# What a Receiver Domain Asks of a Nanobody

The target is a response regulator receiver domain from the bacterium *Faunimonas pinastri*. Domains of this family take part in bacterial signalling, typically by accepting a phosphoryl group from a partner kinase.

Target sequence: MMAAVDMVEDMGYRVLEAPNAGKALSHLSDGQTIDILLTDVNLPDLRGPELAARAREMHPGLPVVFATGYPMSVPPELADAPTAVVNKPYWEEDLRKALETVSAR

The binder is a nanobody, a single antibody domain whose loops CDR1, CDR2 and CDR3 usually do most of the binding. Its residues, like the target's, are numbered sequentially along the chain shown, not by an antibody scheme.

Starting nanobody: QVQLQESGGGLVQAGSSLRLACAATGSTGTIEYMGWYRQAPGKQRGMVAIIDSGGKTNYADSVKGRFTISRDNAKNTVYLQMNSLKPEDTATYYCHAAEQIREPNIQILLTYWGQGTQVTVSS

Structure prediction before any mutation:
């Protein structure tokens, strides 16, 4: 997550950082416009798929990009909105394509 | 650019059955998930049933034992058999498809929705 901030900012995105799922959910509930959730699968307080499901309860249709060091399939619970999985290690172009594709609808 | 064509809704009495169908066209990848979601007035759209390309199904608890989802992969068509309908099943039912696009380091799932078909169950 931390290393990805520089890549994502270089692509022209405004980044709101969160060290854990609790802070991410706080950002999502603040009334700020959030266009994409980028998350690791393993977080200190919650798993990424669980975070994504909660985020979509608040923001239906929210695009989600998972970054993972292990193989992952998008589970059916998350099939209701655009979702991408990017395997670590990844290049900037992998992350760019995932972000652009899920937000283009 | 998947397009979804729904059919089969209507007005029925409680205890009756209906069968919904939805055909997908325009896919350039694999349609991994097909299914139905429903939305009652004042509520968010919620999953009713979903079936993957291998035939594995998932149902909302409220419809288990009453609804059966099935899929014809050759026609990219999904069906929902709705038995023992209750007034609580009244909603707009939306066909759903999730198209998977695979790249060397990325897996992307794109979602598509039908225009909705009304199911009304009167007591």
């Amino acid at each position: 997550m931390m290393a990805a901030v520089d890549m994502v900012e270089d692509m022209g995105y405004r980044v709101l950082e969160a060290p854990n799922a609790g802070k991410a959910l706080s950002h999502l509930s603040d009334g700020q416009t959030i266009d994409i959730l980028l998350t690791d699968v393993n977080l200190p307080d919650l798993r990424g798929p669980e975070l994504a499901a909660r985020a979509r309860e608040m923001h239906p249709g929210l695009p989600v990009v998972f970054a993972t060091g292990y193989p992952m399939s998008v589970p059916p619970e998350l099939a209701d909105a655009p979702t991408a999985v990017v395997n670590k290690p990844y290049w900037e172009e992998d992350l760019r394509k995932a972000l652009e594709t899920v937000s283009a609808r | 650019q998947v397009q979804l064509q729904e059919s089969g809704g209507g007005l029925v009495q409680a205890g009756s059955s209906l069968r919904l169908a939805c055909a997908a066209t325009g896919s350039t990848g694999t349609i991994e998930y097909m299914g139905w979601y429903r939305q009652a007035p004042g509520k968010q759209r919620g999953m009713v049933a979903i079936i993957d390309s291998g035939g594995k199904t998932n149902y909302a608890d409220s419809v288990k034992g009453r609804f059966t989802i099935s899929r014809d992969n050759a026609k990219n068509t999904v069906y929902l058999q709705m038995n023992s309908l209750k007034p609580e099943d009244t909603a707009t039912y939306y066909c759903h498809a999730a198209e998977q696009i695979r790249e060397p380091n990325i897996q992307i799932l794109l979602t598509y929705w039908g225009q909705g078909t009304q199911v009304t169950v009167s007591s």

Every structure and every effect described here is computed, not measured: each verdict rests on how a structure prediction model scores the interface.

The target site has three parts. One is a strand, T83 to N87. Beside it runs a helix that offers D94, K97 and T101. The third is a set of loops rich in proline and alanine, including V74, P75, P76, A79, D80, A81 and P82.

In the starting model, the binder's CDR3 lies along the strand, and the backbones of its N105, Q107 and L109 hydrogen-bond to the backbones of the target's N87, V85 and T83. Between them, the binder's I106 and I108 face the target's helix. The binder's Y33, in CDR1, reaches the loops. Each trial below changes the running best, which at first is this starting design.

## Trial 1: Y33L

This swap replaces the CDR1 tyrosine with leucine, and it comes out far behind in the prediction. The running best stays as it is. In that design, Y33's side chain hydrogen-bonds to the backbone of the target's V74 and rests against P76 and A79. With L33, the model no longer places this residue with confidence. A likely reason is that leucine is greasy enough for the proline and alanine but cannot make the hydrogen bond.

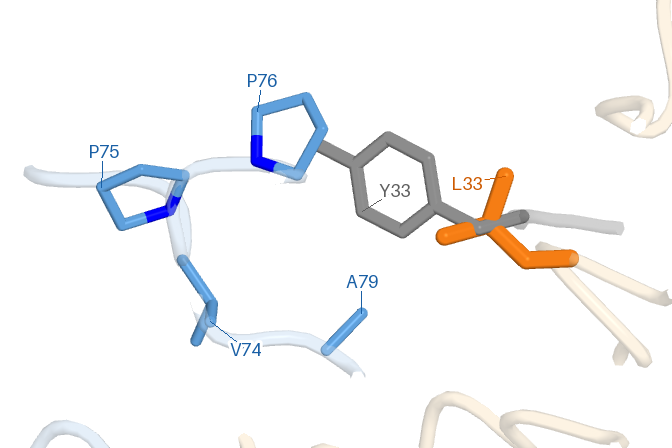
Close-up of Y33L with the target's V74, P75, P76 and A79; the old side chain is gray, the new one orange and the target blue. Throughout, dashed lines are the polar contacts of just the one model drawn; a bond that most other predictions lack is treated as absent in the text.

## Trial 2: L109Y + T111L

Two CDR3 swaps are made together, and the pair is far less likely to bind, by the model. The running best is unchanged. Before, L109 lies against the target's V74 and A79 while its backbone pairs with T83, and T111 touches D80 and A81. Afterwards, neither new residue has a reliable placement. Both new side chains are larger than the old ones, so crowding is a possible cause, but this trial cannot say which swap matters more.

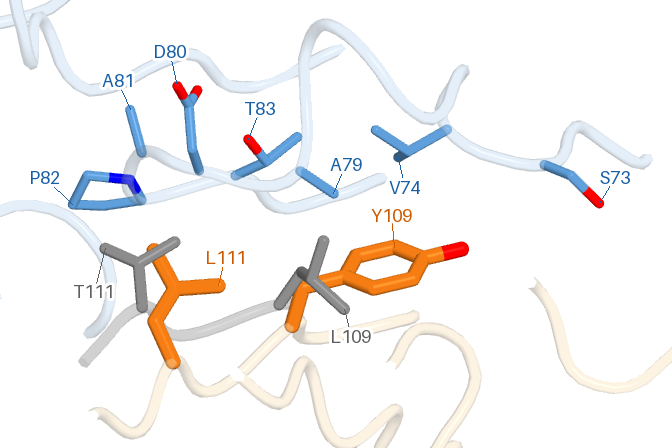
Close-up of L109Y + T111L with the target's S73, V74, A79, D80, A81, P82 and T83.

## Trial 3: I106V

Here a CDR3 isoleucine becomes valine, and predicted affinity is about the same. The swap is not carried forward. I106 sits against D94 and K97 on the target's helix. V106 keeps D94, gives up K97, and touches V86 and A98 instead. Valine is slightly smaller but just as nonpolar, which probably explains why so little changes.

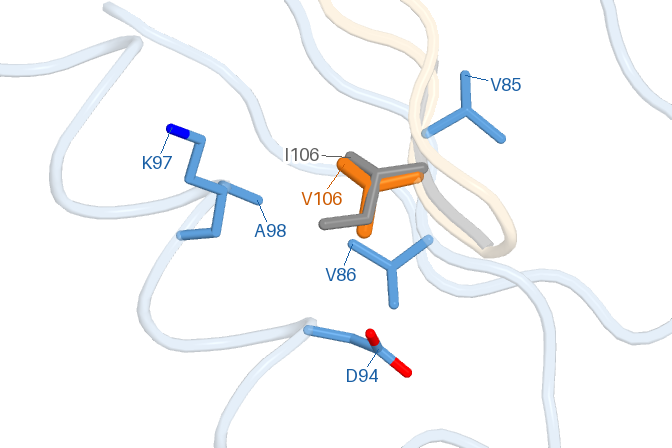
Close-up of I106V with the target's V85, V86, D94, K97 and A98.

## Trial 4: N105K + I108V

This pair of CDR3 swaps comes out level with the running best, which stays in place. N105 is busy: besides its backbone pairing with the target's N87, its side chain hydrogen-bonds to the backbones of N87 and P89 and to D94. K105 keeps the backbone pairing, the bond to P89's backbone and the contact with D94, but loses the rest. Lysine's positive charge near the negative D94 may make up for some of that loss. V108 still touches T101, as I108 did, and adds A84.

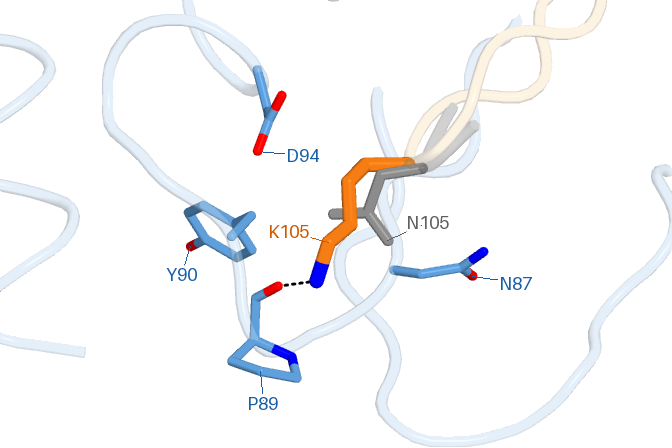
Close-up of N105K with the target's N87, P89, Y90 and D94.

## Trial 5: N105D + L110F

Two more CDR3 swaps go in together, and predicted affinity is lower. The running best holds. D105 keeps its backbone pairing with the target's N87, but its side chain loses its hydrogen bonds and now sits near D94, which is also negative. Repulsion between like charges is a plausible part of the drop. F110 still touches T101 and adds R105, while the binder's E103 no longer lies against K97. Since the swaps came together, the blame cannot be divided.

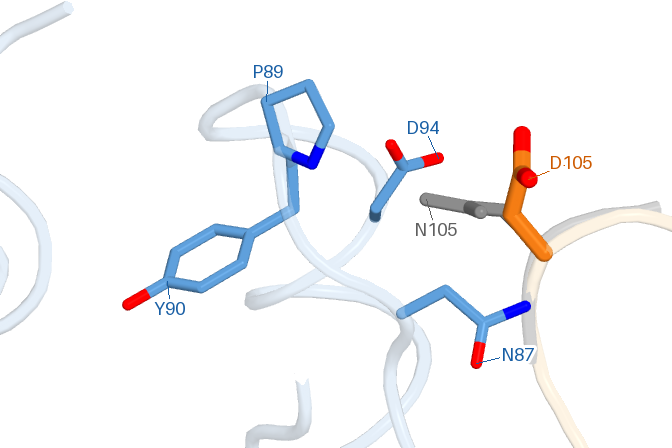
Close-up of N105D with the target's N87, P89, Y90 and D94.

## Trial 6: L109M

Leucine 109 becomes methionine, on its own this time, and the model sees no real difference. The running best stays. M109 keeps every contact L109 had: it rests against the target's V74 and A79, and its backbone still pairs with T83. Both side chains are nonpolar and similar in size, so an even result is unsurprising.

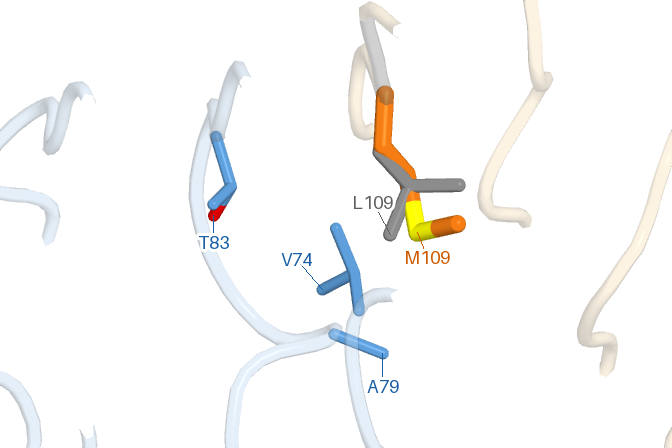
Close-up of L109M with the target's V74, A79 and T83.

## Trial 7: N58Y + Q100L

This trial joins a CDR2 swap to a CDR3 swap, and the pair comes out ahead in the prediction. It becomes the running best, so Y58 and L100 are carried forward. N58 was only at the edge of contact with the target's P76, whereas Y58 lies firmly against it, and the binder's I50 gives up its own contact there. An aromatic ring suits a proline better than a small polar side chain does, which may explain the gain. Residue 100 makes no lasting contact before or after, so the contacts do not show what Q100L contributes.

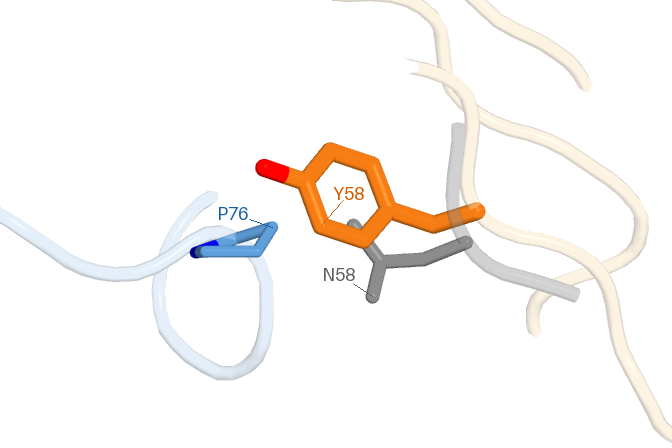
Close-up of N58Y with the target's P76.

## Trial 8: T111P

A single swap near the end of CDR3 puts proline in place of threonine, and the design is more likely to bind, by the model. It is the new running best, now carrying Y58, L100 and P111. T111 touched the target's D80 and A81; P111 keeps both and adds P82. The added contact is between two nonpolar side chains, and that probably helps.

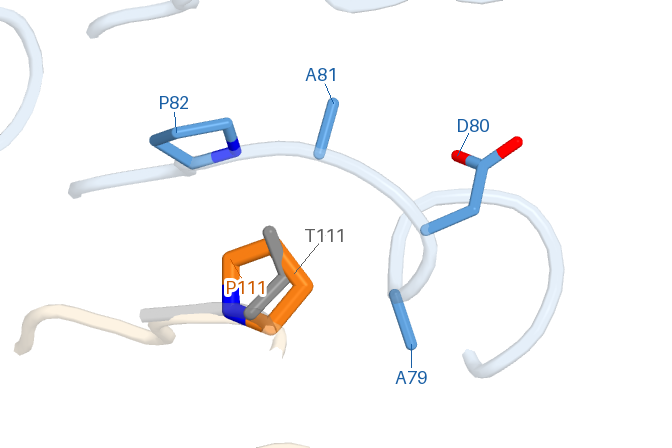
Close-up of T111P with the target's A79, D80, A81 and P82.

## Trial 9: I106W

Isoleucine 106 gives way to the much larger tryptophan, and predicted affinity stays about where it was. The swap is not kept. W106 holds on to the target's D94 and K97 and spreads over V86, A98 and T101 as well. Nearby, however, the binder's E103 loses its salt bridge with K97, and L110 loses T101. The wider nonpolar contact may simply be offset by the lost charge pair.

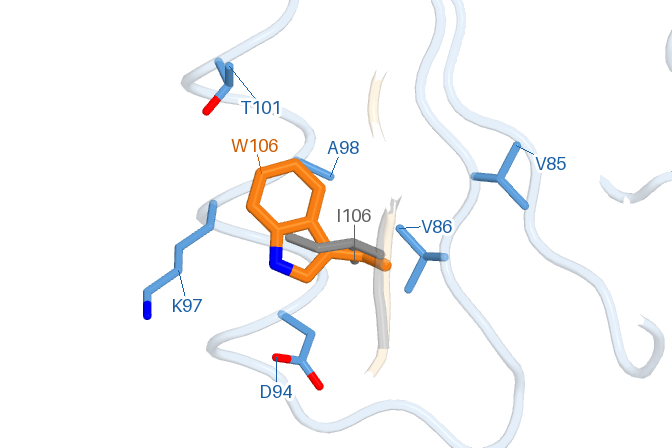
Close-up of I106W with the target's V85, V86, D94, K97, A98 and T101.

## Trial 10: E103T + P111A

Both swaps are in CDR3, and together they come out behind in the prediction. The running best is kept. E103 forms a salt bridge with the target's K97; T103, which carries no charge, hardly meets it. A111 still touches D80 and A81 but loses P82. N105 also loses a hydrogen bond to N87's backbone and its packing against D94. Losing the charge pair and some nonpolar contact fits the drop, though the shares of the two swaps remain unknown.

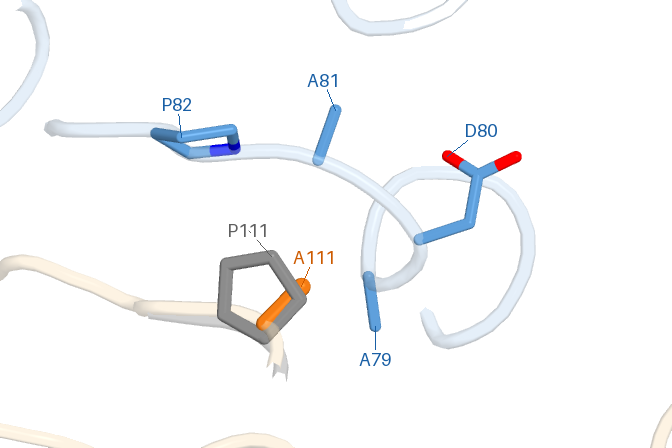
Close-up of P111A with the target's A79, D80, A81 and P82.

## Trial 11: Y33H

Position 33 is tested again, now with histidine, and predicted affinity is much lower. The running best does not change. In it, Y33 bonds to V74's backbone and rests against the target's P75, P76 and A79. H33 keeps only P76. Histidine is also a ring that can hydrogen-bond, but it is smaller than tyrosine and may not reach the same partners.

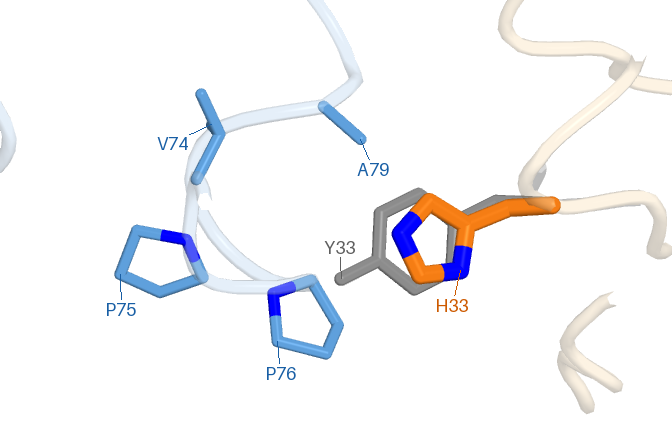
Close-up of Y33H with the target's V74, P75, P76 and A79.

## Trial 12: A98V + L110F

Two CDR3 side chains grow at once, and the result is less likely to bind, by the model. The running best remains. V98 gains a firm contact with the target's A79, where A98 had almost none. F110 keeps P82 but trades T101 for A104 and R105. Meanwhile the binder's H96 loses its hydrogen bond to A79's backbone, and both H96 and L109 lose their packing against A79. The added bulk may push these neighbors aside, but the trial does not show which swap is responsible.

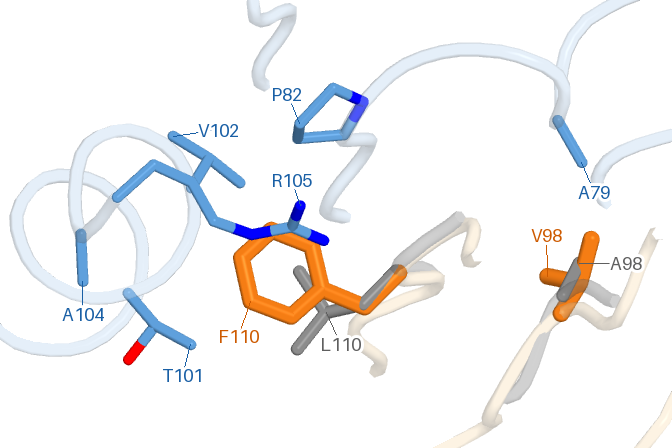
Close-up of A98V + L110F with the target's A79, P82, T101, V102, A104 and R105.

## Trial 13: T57P

This CDR2 swap, threonine to proline, makes no clear difference in the prediction, and the running best stays. Neither T57 nor P57 has a lasting contact with the target, which fits the even result. The one change nearby is that the binder's I50 again rests against P76.

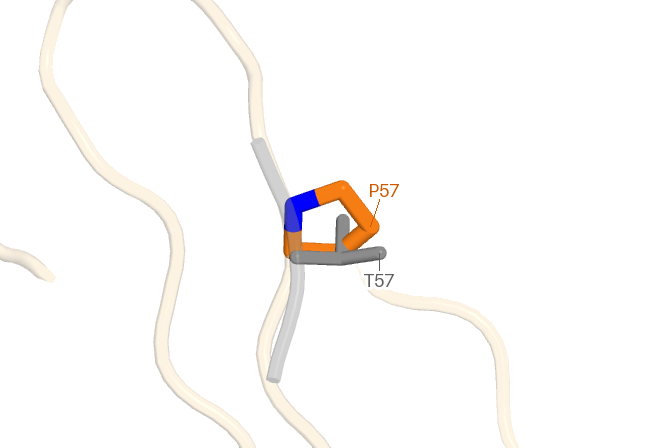
Close-up of T57P, with no target residue near enough to be drawn.

## Trial 14: I108V

Isoleucine 108 becomes valine, this time alone, and the two designs are level. The running best is kept. V108 holds the target's T101 and adds A84, while the binder's L110 loses T101. As at position 106, trading one nonpolar side chain for a slightly smaller one seems to cost little.

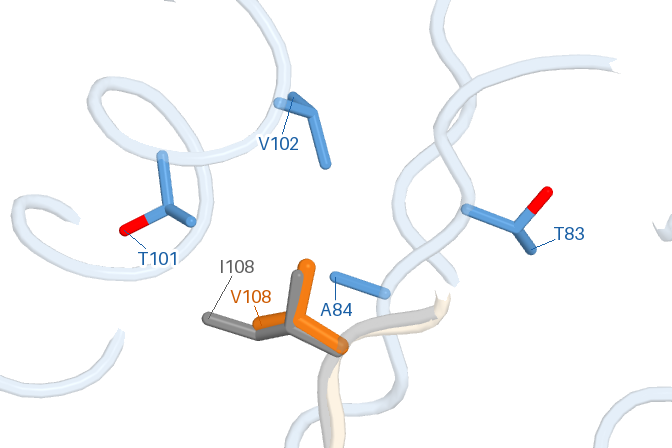
Close-up of I108V with the target's T83, A84, T101 and V102.

## Trial 15: I106V + L109V

Two CDR3 side chains are trimmed to valine together, and predicted affinity is about unchanged. The running best stays. V106 keeps the target's D94 but loses K97. V109 keeps everything L109 had: V74, A79 and the backbone pairing with T83. Both positions remain nonpolar, which probably accounts for the tie.

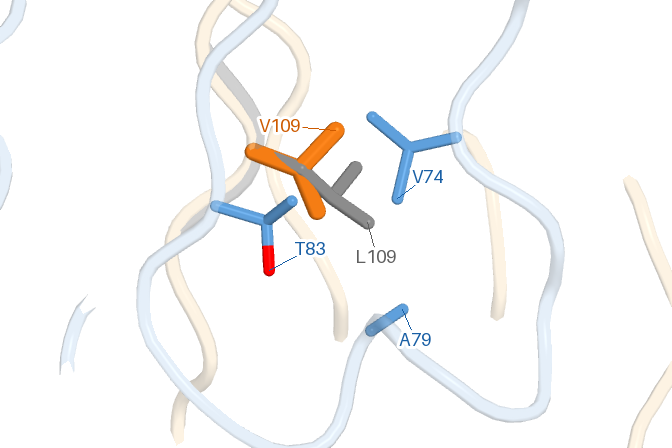
Close-up of L109V with the target's V74, A79 and T83.

## Trial 16: Y33R + N105Y

One swap in CDR1 and one in CDR3 go in together, and the pair falls far behind in the prediction. The running best stands. R33 hydrogen-bonds to the backbones of the target's V74 and P75 and touches A79, but no longer rests against P75 and P76. Y105 keeps only its backbone pairing with N87; the side-chain contacts with N87 and D94 are gone. Arginine can replace the hydrogen bond but not the aromatic ring, which may be part of the loss. The two effects cannot be separated.

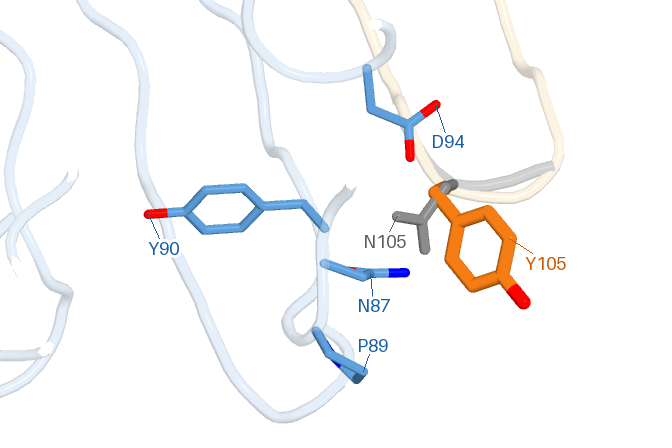
Close-up of N105Y with the target's N87, P89, Y90 and D94.

## The final design

The overall best is the design from Trial 8, which differs from the start by N58Y, Q100L and T111P. The model ranks it far ahead of the start, with moderate confidence in the interface.

Final nanobody: QVQLQESGGGLVQAGSSLRLACAATGSTGTIEYMGWYRQAPGKQRGMVAIIDSGGKTYYADSVKGRFTISRDNAKNTVYLQMNSLKPEDTATYYCHAAELIREPNIQILLPYWGQGTQVTVSS

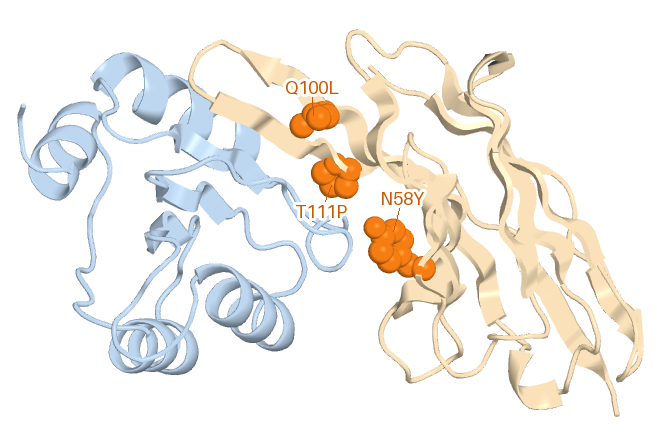
The whole final complex, with the target pale blue, the binder pale orange and the side chains that differ from the start shown as orange spheres.

## What this target wants from a binder

The predictions favor a tyrosine at binder position 33, one that both hydrogen-bonds to V74's backbone and covers the target's prolines and A79. Leucine and histidine each fell far behind there, as did arginine in a pair.

Against the same loops, they favor proline at 111, and tyrosine at 58, though the latter was tested only alongside Q100L.

Facing the target's strand and helix, positions 106, 108 and 109 need nonpolar side chains, and the exact one seems to matter little. Tyrosine at 109 failed only in a pair, so the warning against it is tentative. Leucine at 110 looks safer than phenylalanine, which fell behind in two different pairs.

Charge matters near the helix. Asparagine suits position 105 beside D94, lysine appears tolerable, and a negative charge is best avoided. Glutamate at 103 can pair with K97, but Trial 9 held level without that pairing, so it looks helpful rather than essential.